# Mutations in a minibinder against a bacterial HMA domain

A histidine, set in a loop between a leucine and a cysteine, was the most distinctive residue of the site on the target, a bacterial HMA domain-containing protein. The binder was a helical minibinder of 88 residues. All structures and binding effects described here were computed, and none was measured.

Target sequence: MVKKYRVLGLHCEGCANSVTQAIQALQAKAKVKVDLEKKQIAVDGVDDDATIRQAVGNAGFIYAGPI

Starting binder sequence: GEPVTYEDVEELMKKLIKAAKKGDKKKFRKTMKKFKKALKKVVSKEMFIKVAKNFFANIKDLVEKEHPEIAAEAEKDEENAEEDEDSN

In silico complex, binder last:
């Protein structure tokens, strides 16, 4: 099930890689797509919003909640 | 409460990137002060350090070739972010 989240601070391609790696560090099977223009991520394989919030914060981005 | 929102912080980040790409050091420094103040109001002290360090590193990488003095300022701001945490 794909869940979408608003994440602030996504301004470059390195940002997309960083947030993806942070999520996969907590859930290795997660698939992440990053939309730098919409400041959104789509995450498949993680059903827990709190896991995404933690990973986003660990990567140094601002978690703005599920969409 | 304070009128500062996550959207306000995002807008300041956009302005910082724009100023950095233009090589506008004066606007960059001015906007950086506003960014740090706004970020402190919307995130915890621990999150401030993580977010600021990540963002400053990204700015450094973004303009390192074209505007090395701005990249150097972003590197210094990245180091100063740790001083908000009691590391001793």
């Amino acid at each position: 099930m794909v869940k979408k989240y608003r994440v602030l601070g996504l301004h470059c391609e390195g940002c997309a890689n960083s947030v993806t790696q942070a999520i996969q560090a907590l859930q290795a099977k997660a698939k992440v797509k990053v939309d730098l223009e919409k400041k959104q991520i789509a995450v498949d394989g993680v059903d827990d919003d709190a896991t995404i919030r933690q990973a986003v914060g660990n990567a140094g981005f601002i978690y703005a909640g599920p969409i | 409460g304070e009128p500062v929102t996550y959207e306000d912080v995002e807008e300041l980040m956009k302005k910082l990137i724009k100023a950095a790409k233009k090589g506008d050091k004066k606007k960059f420094r001015k906007t950086m002060k506003k960014f740090k103040k706004a970020l402190k109001k919307v995130v915890s002290k621990e999150m401030f350090i993580k977010v600021a360090k990540n963002f400053f590193a990204n700015i450094k990488d973004l303009v390192e070739k074209e505007h090395p003095e701005i990249a150097a300022e972003a590197e210094k701001d990245e180091e100063n972010a740790e001083e908000d945490e009691d590391s001793n």

In the starting model, binder helices 1 and 3 met this histidine, His11, and its loop neighbours Gly9 and Cys12. They also reached a second target loop at Gly60 and Phe61, the helix preceding it, and strand residues including Arg6, Leu8, Lys39 and Ile62.

## 1. N58Q + L62M

With N58Q + L62M in the binder, the complex was predicted to be more stable than the starting one. In helix 3, binder Asn58 had rested against target Cys12. The longer Gln58 kept that contact and added a hydrogen bond to the backbone of target Gly9. Binder Met62 lay against target His11 and Cys12, whereas Leu62 had made no lasting contact. Either mutation could have helped, and both were carried forward.

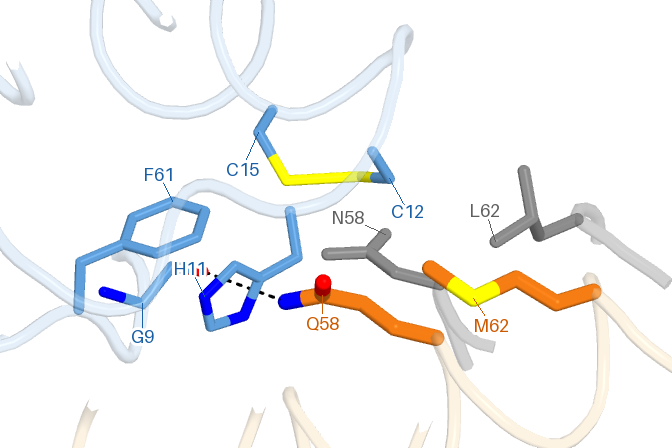
N58Q + L62M near target Gly9, His11 and Cys12, with old side chains in gray, new ones in orange and target residues in blue. Only one of the repeated predictions is pictured each time, with dashes for its possible hydrogen bonds; the text counts only contacts that most of the models share.

## 2. M13T + Q58F

M13T + Q58F, when placed in the best design so far, shifted predicted binding very unfavorably. Binder Met13 in helix 1 had covered target Gly9 and His11, and binder Gln58 had bonded to the Gly9 backbone. The mutant could not be placed reliably on the target. Threonine has less reach than methionine and a phenyl ring cannot make that hydrogen bond, so either mutation may have contributed.

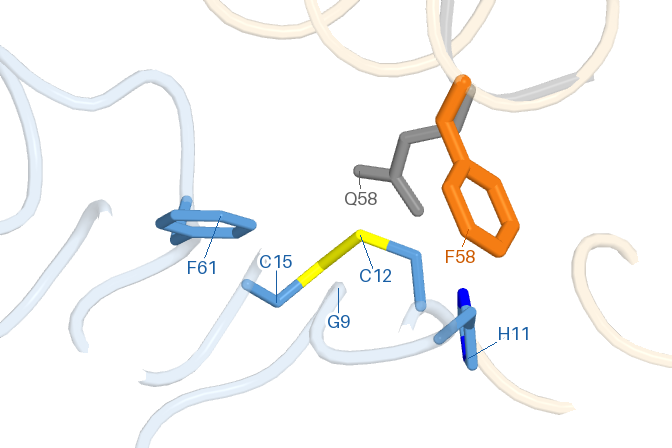
Q58F overlaid on the earlier design's pose, near target Gly9, His11 and Cys12.

## 3. V51F

The bottom line on V51F was poorer predicted binding. Binder Val51 in helix 3 had touched target Ile62, while Phe51 also reached Leu8, Gly9, Gly60 and Phe61, and binder Val43 gained contact with Ile62. However, binder Glu10 lost its salt bridge to target Lys39, binder Lys50 its hydrogen bond to target Asn58, and binder Asn54 its contact with target Phe61. The bulky ring probably made room for itself at the expense of these interactions.

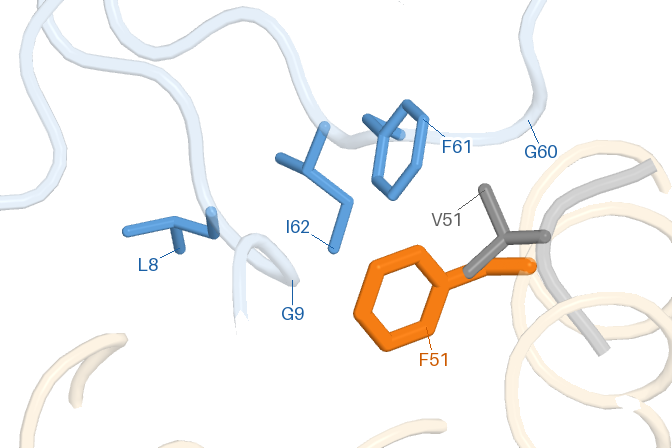
V51F among target Leu8, Gly9, Gly60, Phe61 and Ile62.

## 4. I17V

Once I17V was made, the binder was predicted to bind better. Both side chains at this helix 1 position lay against target His11. Elsewhere, binder Gln58 gained a hydrogen bond to the His11 backbone, and binder Tyr6 lost contact with target Leu8. The smaller valine may have let the histidine loop settle closer to helix 3. The mutation was retained.

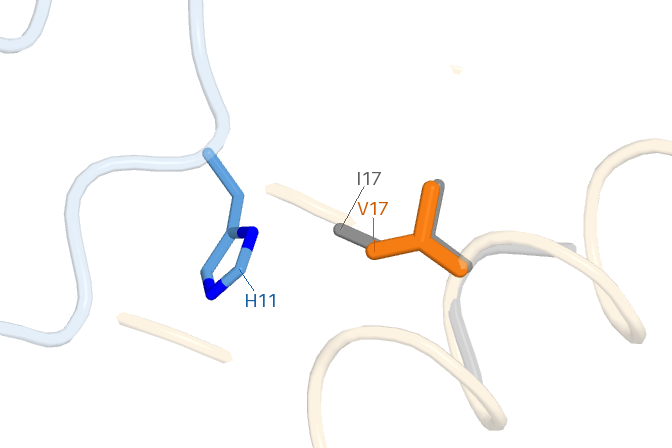
I17V beside target His11.

## 5. F55M + D77A

The computed outcome for F55M + D77A, relative to the best design so far, was a gain. Binder Met55 in helix 3 contacted target His11, as Phe55 had, while position 77 in helix 4 had no persistent target contact before or after. A flexible methionine might fit the histidine better than a rigid ring, but the contacts did not explain the gain or assign it to either mutation. Both were carried forward.

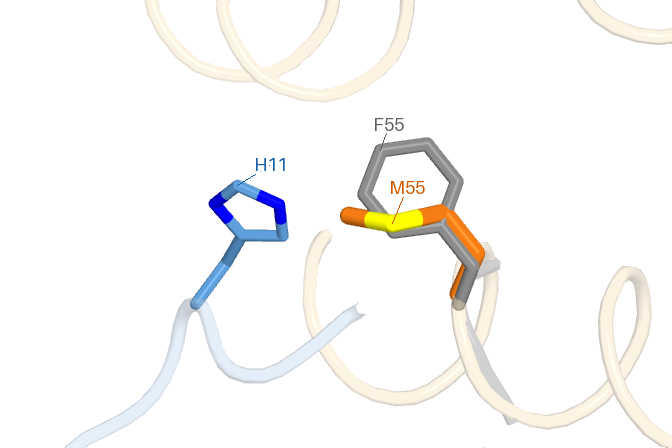
F55M beside target His11.

## 6. M55Q

In this binder, M55Q greatly reduced predicted binding. Where binder Met55 had simply rested on target His11, Gln55 hydrogen-bonded to it and to the backbone of target Gly9. Meanwhile, binder Glu10 lost its hydrogen bond to His11, and binder Met13 no longer touched that residue. The amide may have competed with existing partners of the loop, and would also have been costlier to remove from water than methionine.

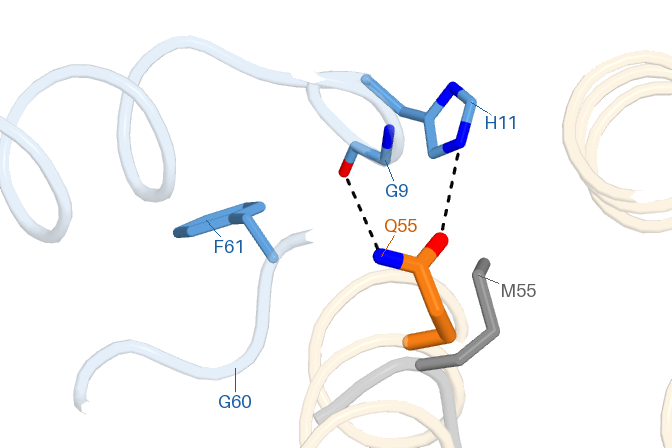
M55Q near target Gly9, His11, Gly60 and Phe61.

## 7. E7Y + Q58F

With E7Y + Q58F, the complex was expected to be far less stable. Binder Glu7 in helix 1 had formed a salt bridge with target Arg6, which Tyr7 only grazed. Binder Gln58 had by now bonded to the backbones of target Gly9, His11 and Cys12, whereas Phe58 merely leaned on His11 and Cys12. Target His11 also lost its hydrogen bond with binder Glu10 and its contact with binder Val17. Both mutations removed polar interactions, and their effects could not be separated.

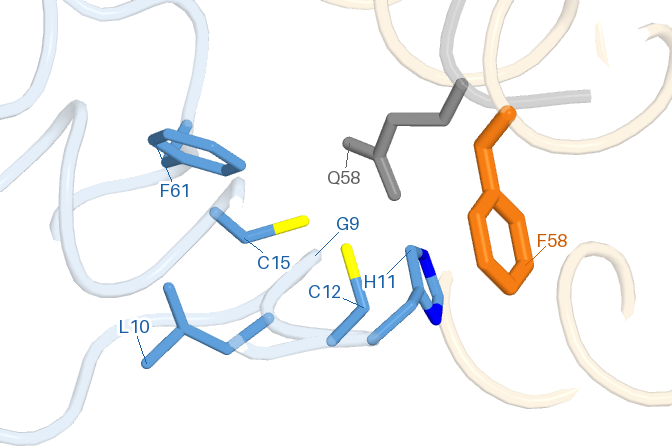
Q58F near target Gly9, Leu10, His11, Cys12 and Cys15.

## 8. K14N + M55Q

K14N + M55Q, introduced into the best design so far, shifted modelled binding sharply for the worse. In helix 1, binder Asn14 removed a positive charge near target Lys39 and just brushed target His11. Binder Gln55 again bonded to target Gly9 and His11, and binder Glu10 lost its hydrogen bonds to both, although it gained a salt bridge to target Arg6. Any relief of charge repulsion did not appear to offset M55Q, which had also fared badly alone.

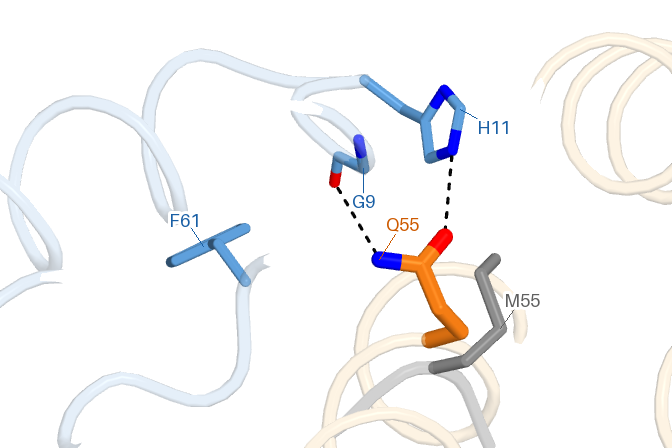
M55Q near target Gly9, His11 and Phe61.

## 9. V51Q

The verdict on V51Q was much poorer predicted binding. Binder Val51 had sat against target Ile62, and no dependable pose emerged for the mutant. A longer, polar side chain probably suited this hydrophobic spot poorly. Together with V51F, the result suggested that the position needed a residue both compact and nonpolar.

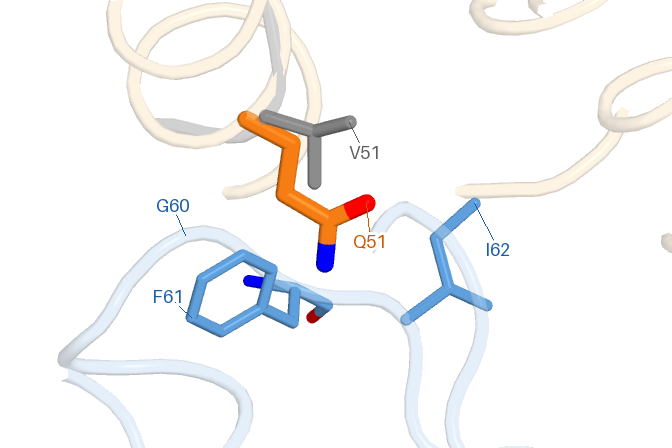
V51Q overlaid on the earlier design's pose, near target Gly60, Phe61 and Ile62.

## 10. Q58N

When Q58N was made, the binder was predicted to bind far worse. The restored binder Asn58 still touched target Cys12, but lacked the contact with target Cys15 and the hydrogen bonds to the Gly9, His11 and Cys12 backbones. Asparagine carries the same amide on a chain one methylene shorter, so reach was the likely difference. This single reversion isolated the value of binder Gln58 in the best design so far.

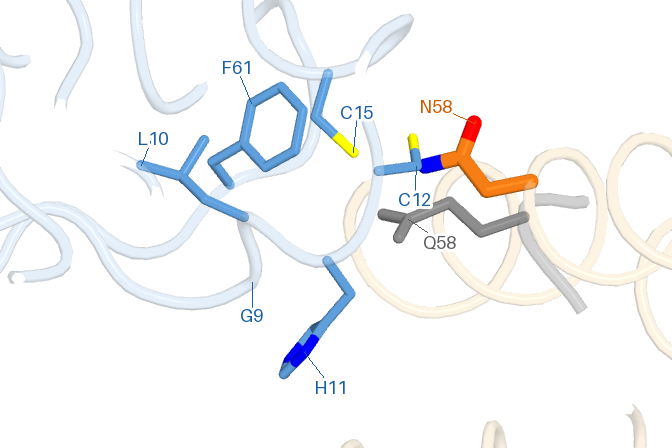
Q58N near target Gly9, Leu10, His11, Cys12 and Cys15.

## 11. K50D

The predicted outcome for K50D, against the best design so far, was a large loss. Binder Lys50 in helix 3 had hydrogen-bonded to target Asn58, and the position of the mutant on the target was uncertain. Aspartate is shorter and opposite in charge, and may have been unwelcome beside the carbonyl oxygens that end the target helix.

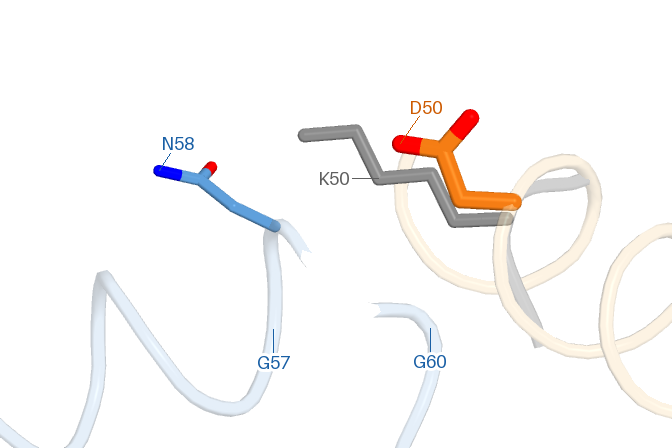
K50D overlaid on the earlier design's pose, near target Gly57, Asn58 and Gly60.

## 12. E2P

In this binder, E2P boosted computed binding. Position 2 lay in the binder's N-terminal loop, where neither residue made lasting contact with the target. Binder Lys14 was no longer close to the like-charged target Lys39, but the contacts offered no direct explanation for the gain. Proline may have stiffened the approach to helix 1. The mutation was carried forward.

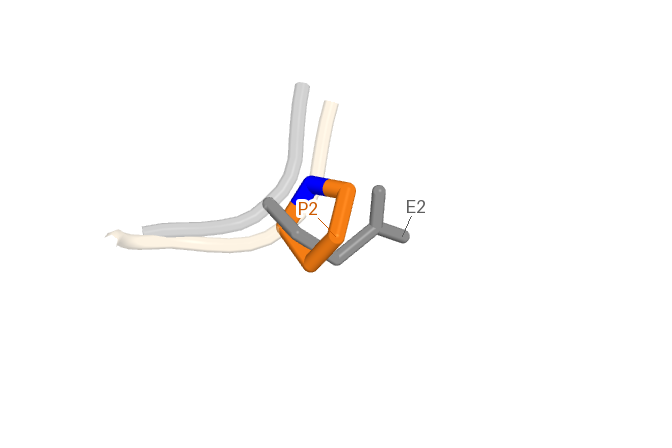
E2P, with no target residue close enough to be drawn.

## 13. M13H

With M13H in the binder, the modelled complex was far less stable. Binder Met13 had lain across target Gly9 and His11, and the mutant gave no trustworthy pose. A rigid, more polar imidazole probably could not follow the loop surface as methionine did. This agreed with the earlier loss for M13T + Q58F, although only M13H tested the position alone.

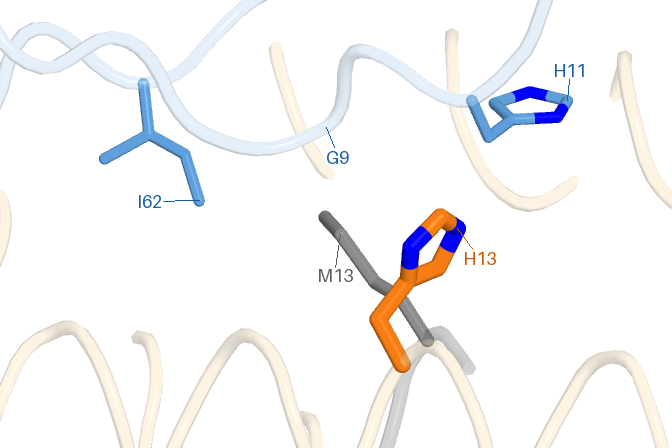
M13H near target Gly9, His11 and Ile62.

## 14. E7L + N54Y

E7L + N54Y, when placed in the best design so far, shifted predicted binding very unfavorably. Binder Glu7 had paired with target Arg6, while binder Asn54 in helix 3 had bonded to the backbones of target Ala59 and Gly60 and touched Phe61. No reliable complex was obtained. Leucine could not keep the salt bridge, and tyrosine was probably too large to replace the amide, but neither mutation was tested alone.

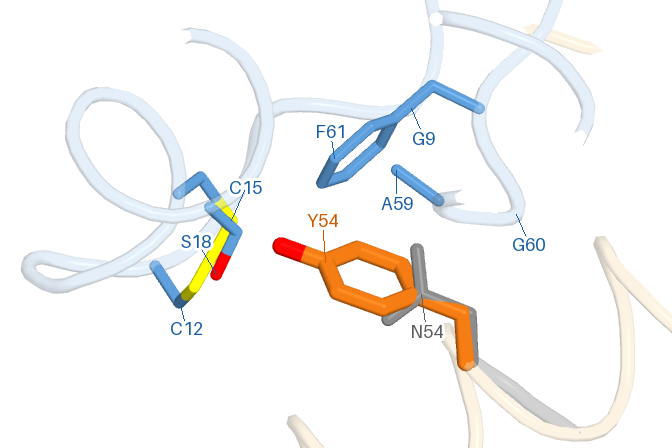
N54Y overlaid on the earlier design's pose, near target Cys15, Ala59, Gly60 and Phe61.

## 15. M47S + K50H

The bottom line on M47S + K50H was much poorer predicted binding. In helix 3, binder Ser47 lost the contact that Met47 had made with target Gly57. Binder Lys50 by now only skimmed target Gly57, Asn58 and Gly60, as did His50. Binder Asn54 and Gln58 lost their bonds to the backbones of target Ala59 and Cys12, respectively, and binder Val17 parted from target His11. The pair may therefore have disturbed the seating of helix 3.

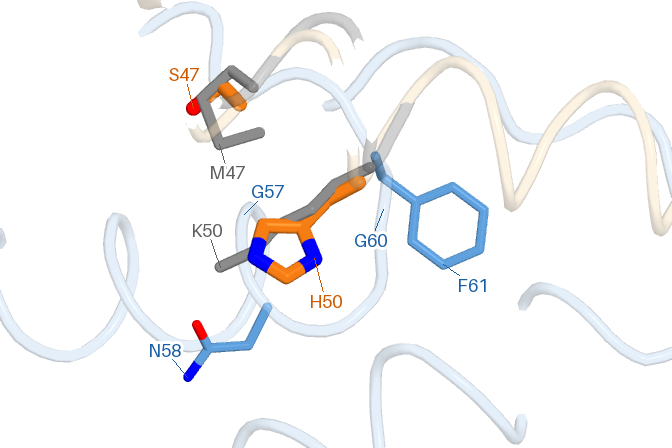
M47S + K50H near target Gly57, Asn58, Gly60 and Phe61.

## 16. Y6F

When Y6F was made, the binder was predicted to bind about equally well. Binder Phe6 in helix 1 rested on target Ile62 and Ala64 just as Tyr6 had, and binder Lys14 again approached target Lys39. The hydroxyl appeared to contribute little, and the mutation was not adopted.

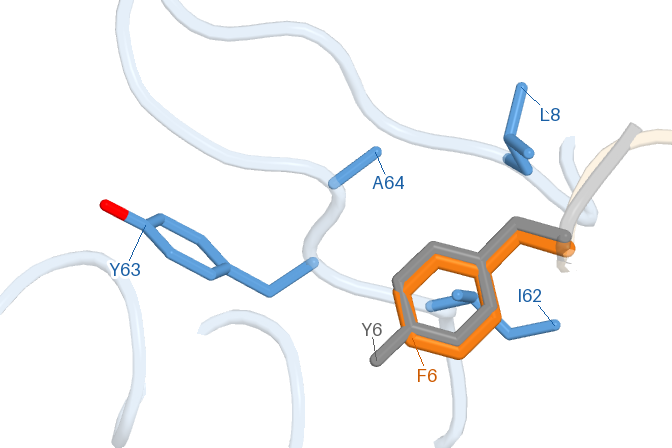
Y6F near target Leu8, Ile62, Tyr63 and Ala64.

## The best design and the preferences of the site

The best design overall carried E2P + I17V + F55M + N58Q + L62M + D77A. It was predicted to bind far better than the starting design, and its interface was modelled with confidence.

Final binder sequence: GPPVTYEDVEELMKKLVKAAKKGDKKKFRKTMKKFKKALKKVVSKEMFIKVAKNMFAQIKDMVEKEHPEIAAEAEKAEENAEEDEDSN

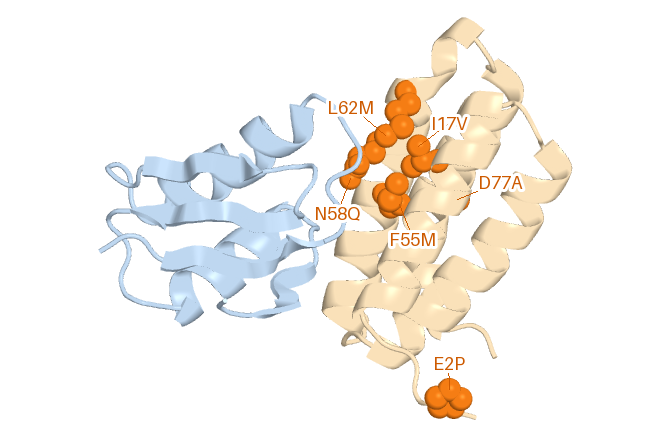
The final complex, with the target in pale blue, the binder in pale orange and side chains that differ from the start as orange spheres.

The predictions favored a binder that surrounded target His11 with small or flexible nonpolar side chains, here Met13, Val17, Met55 and Met62. They also favored amides of the right length to bond to the target backbone: binder Gln58 for the histidine loop and, on less direct evidence, binder Asn54 for target Ala59 and Gly60. Target Ile62 was best met by a compact valine at binder position 51, beside either tyrosine or phenylalanine at position 6. The preferred design also kept binder Glu7 and Glu10 opposite target Arg6 and Lys39, with Glu10 bonded to the histidine loop, and binder Met47 and Lys50 at the end of the target helix.

On the binder, the predictions argued against histidine at position 13, aspartate at 50, a bulky or polar residue at 51, glutamine at 55 and a shorter amide at 58. New contacts at positions 51 and 55 were not favored when they came with the loss of established hydrogen bonds or salt bridges.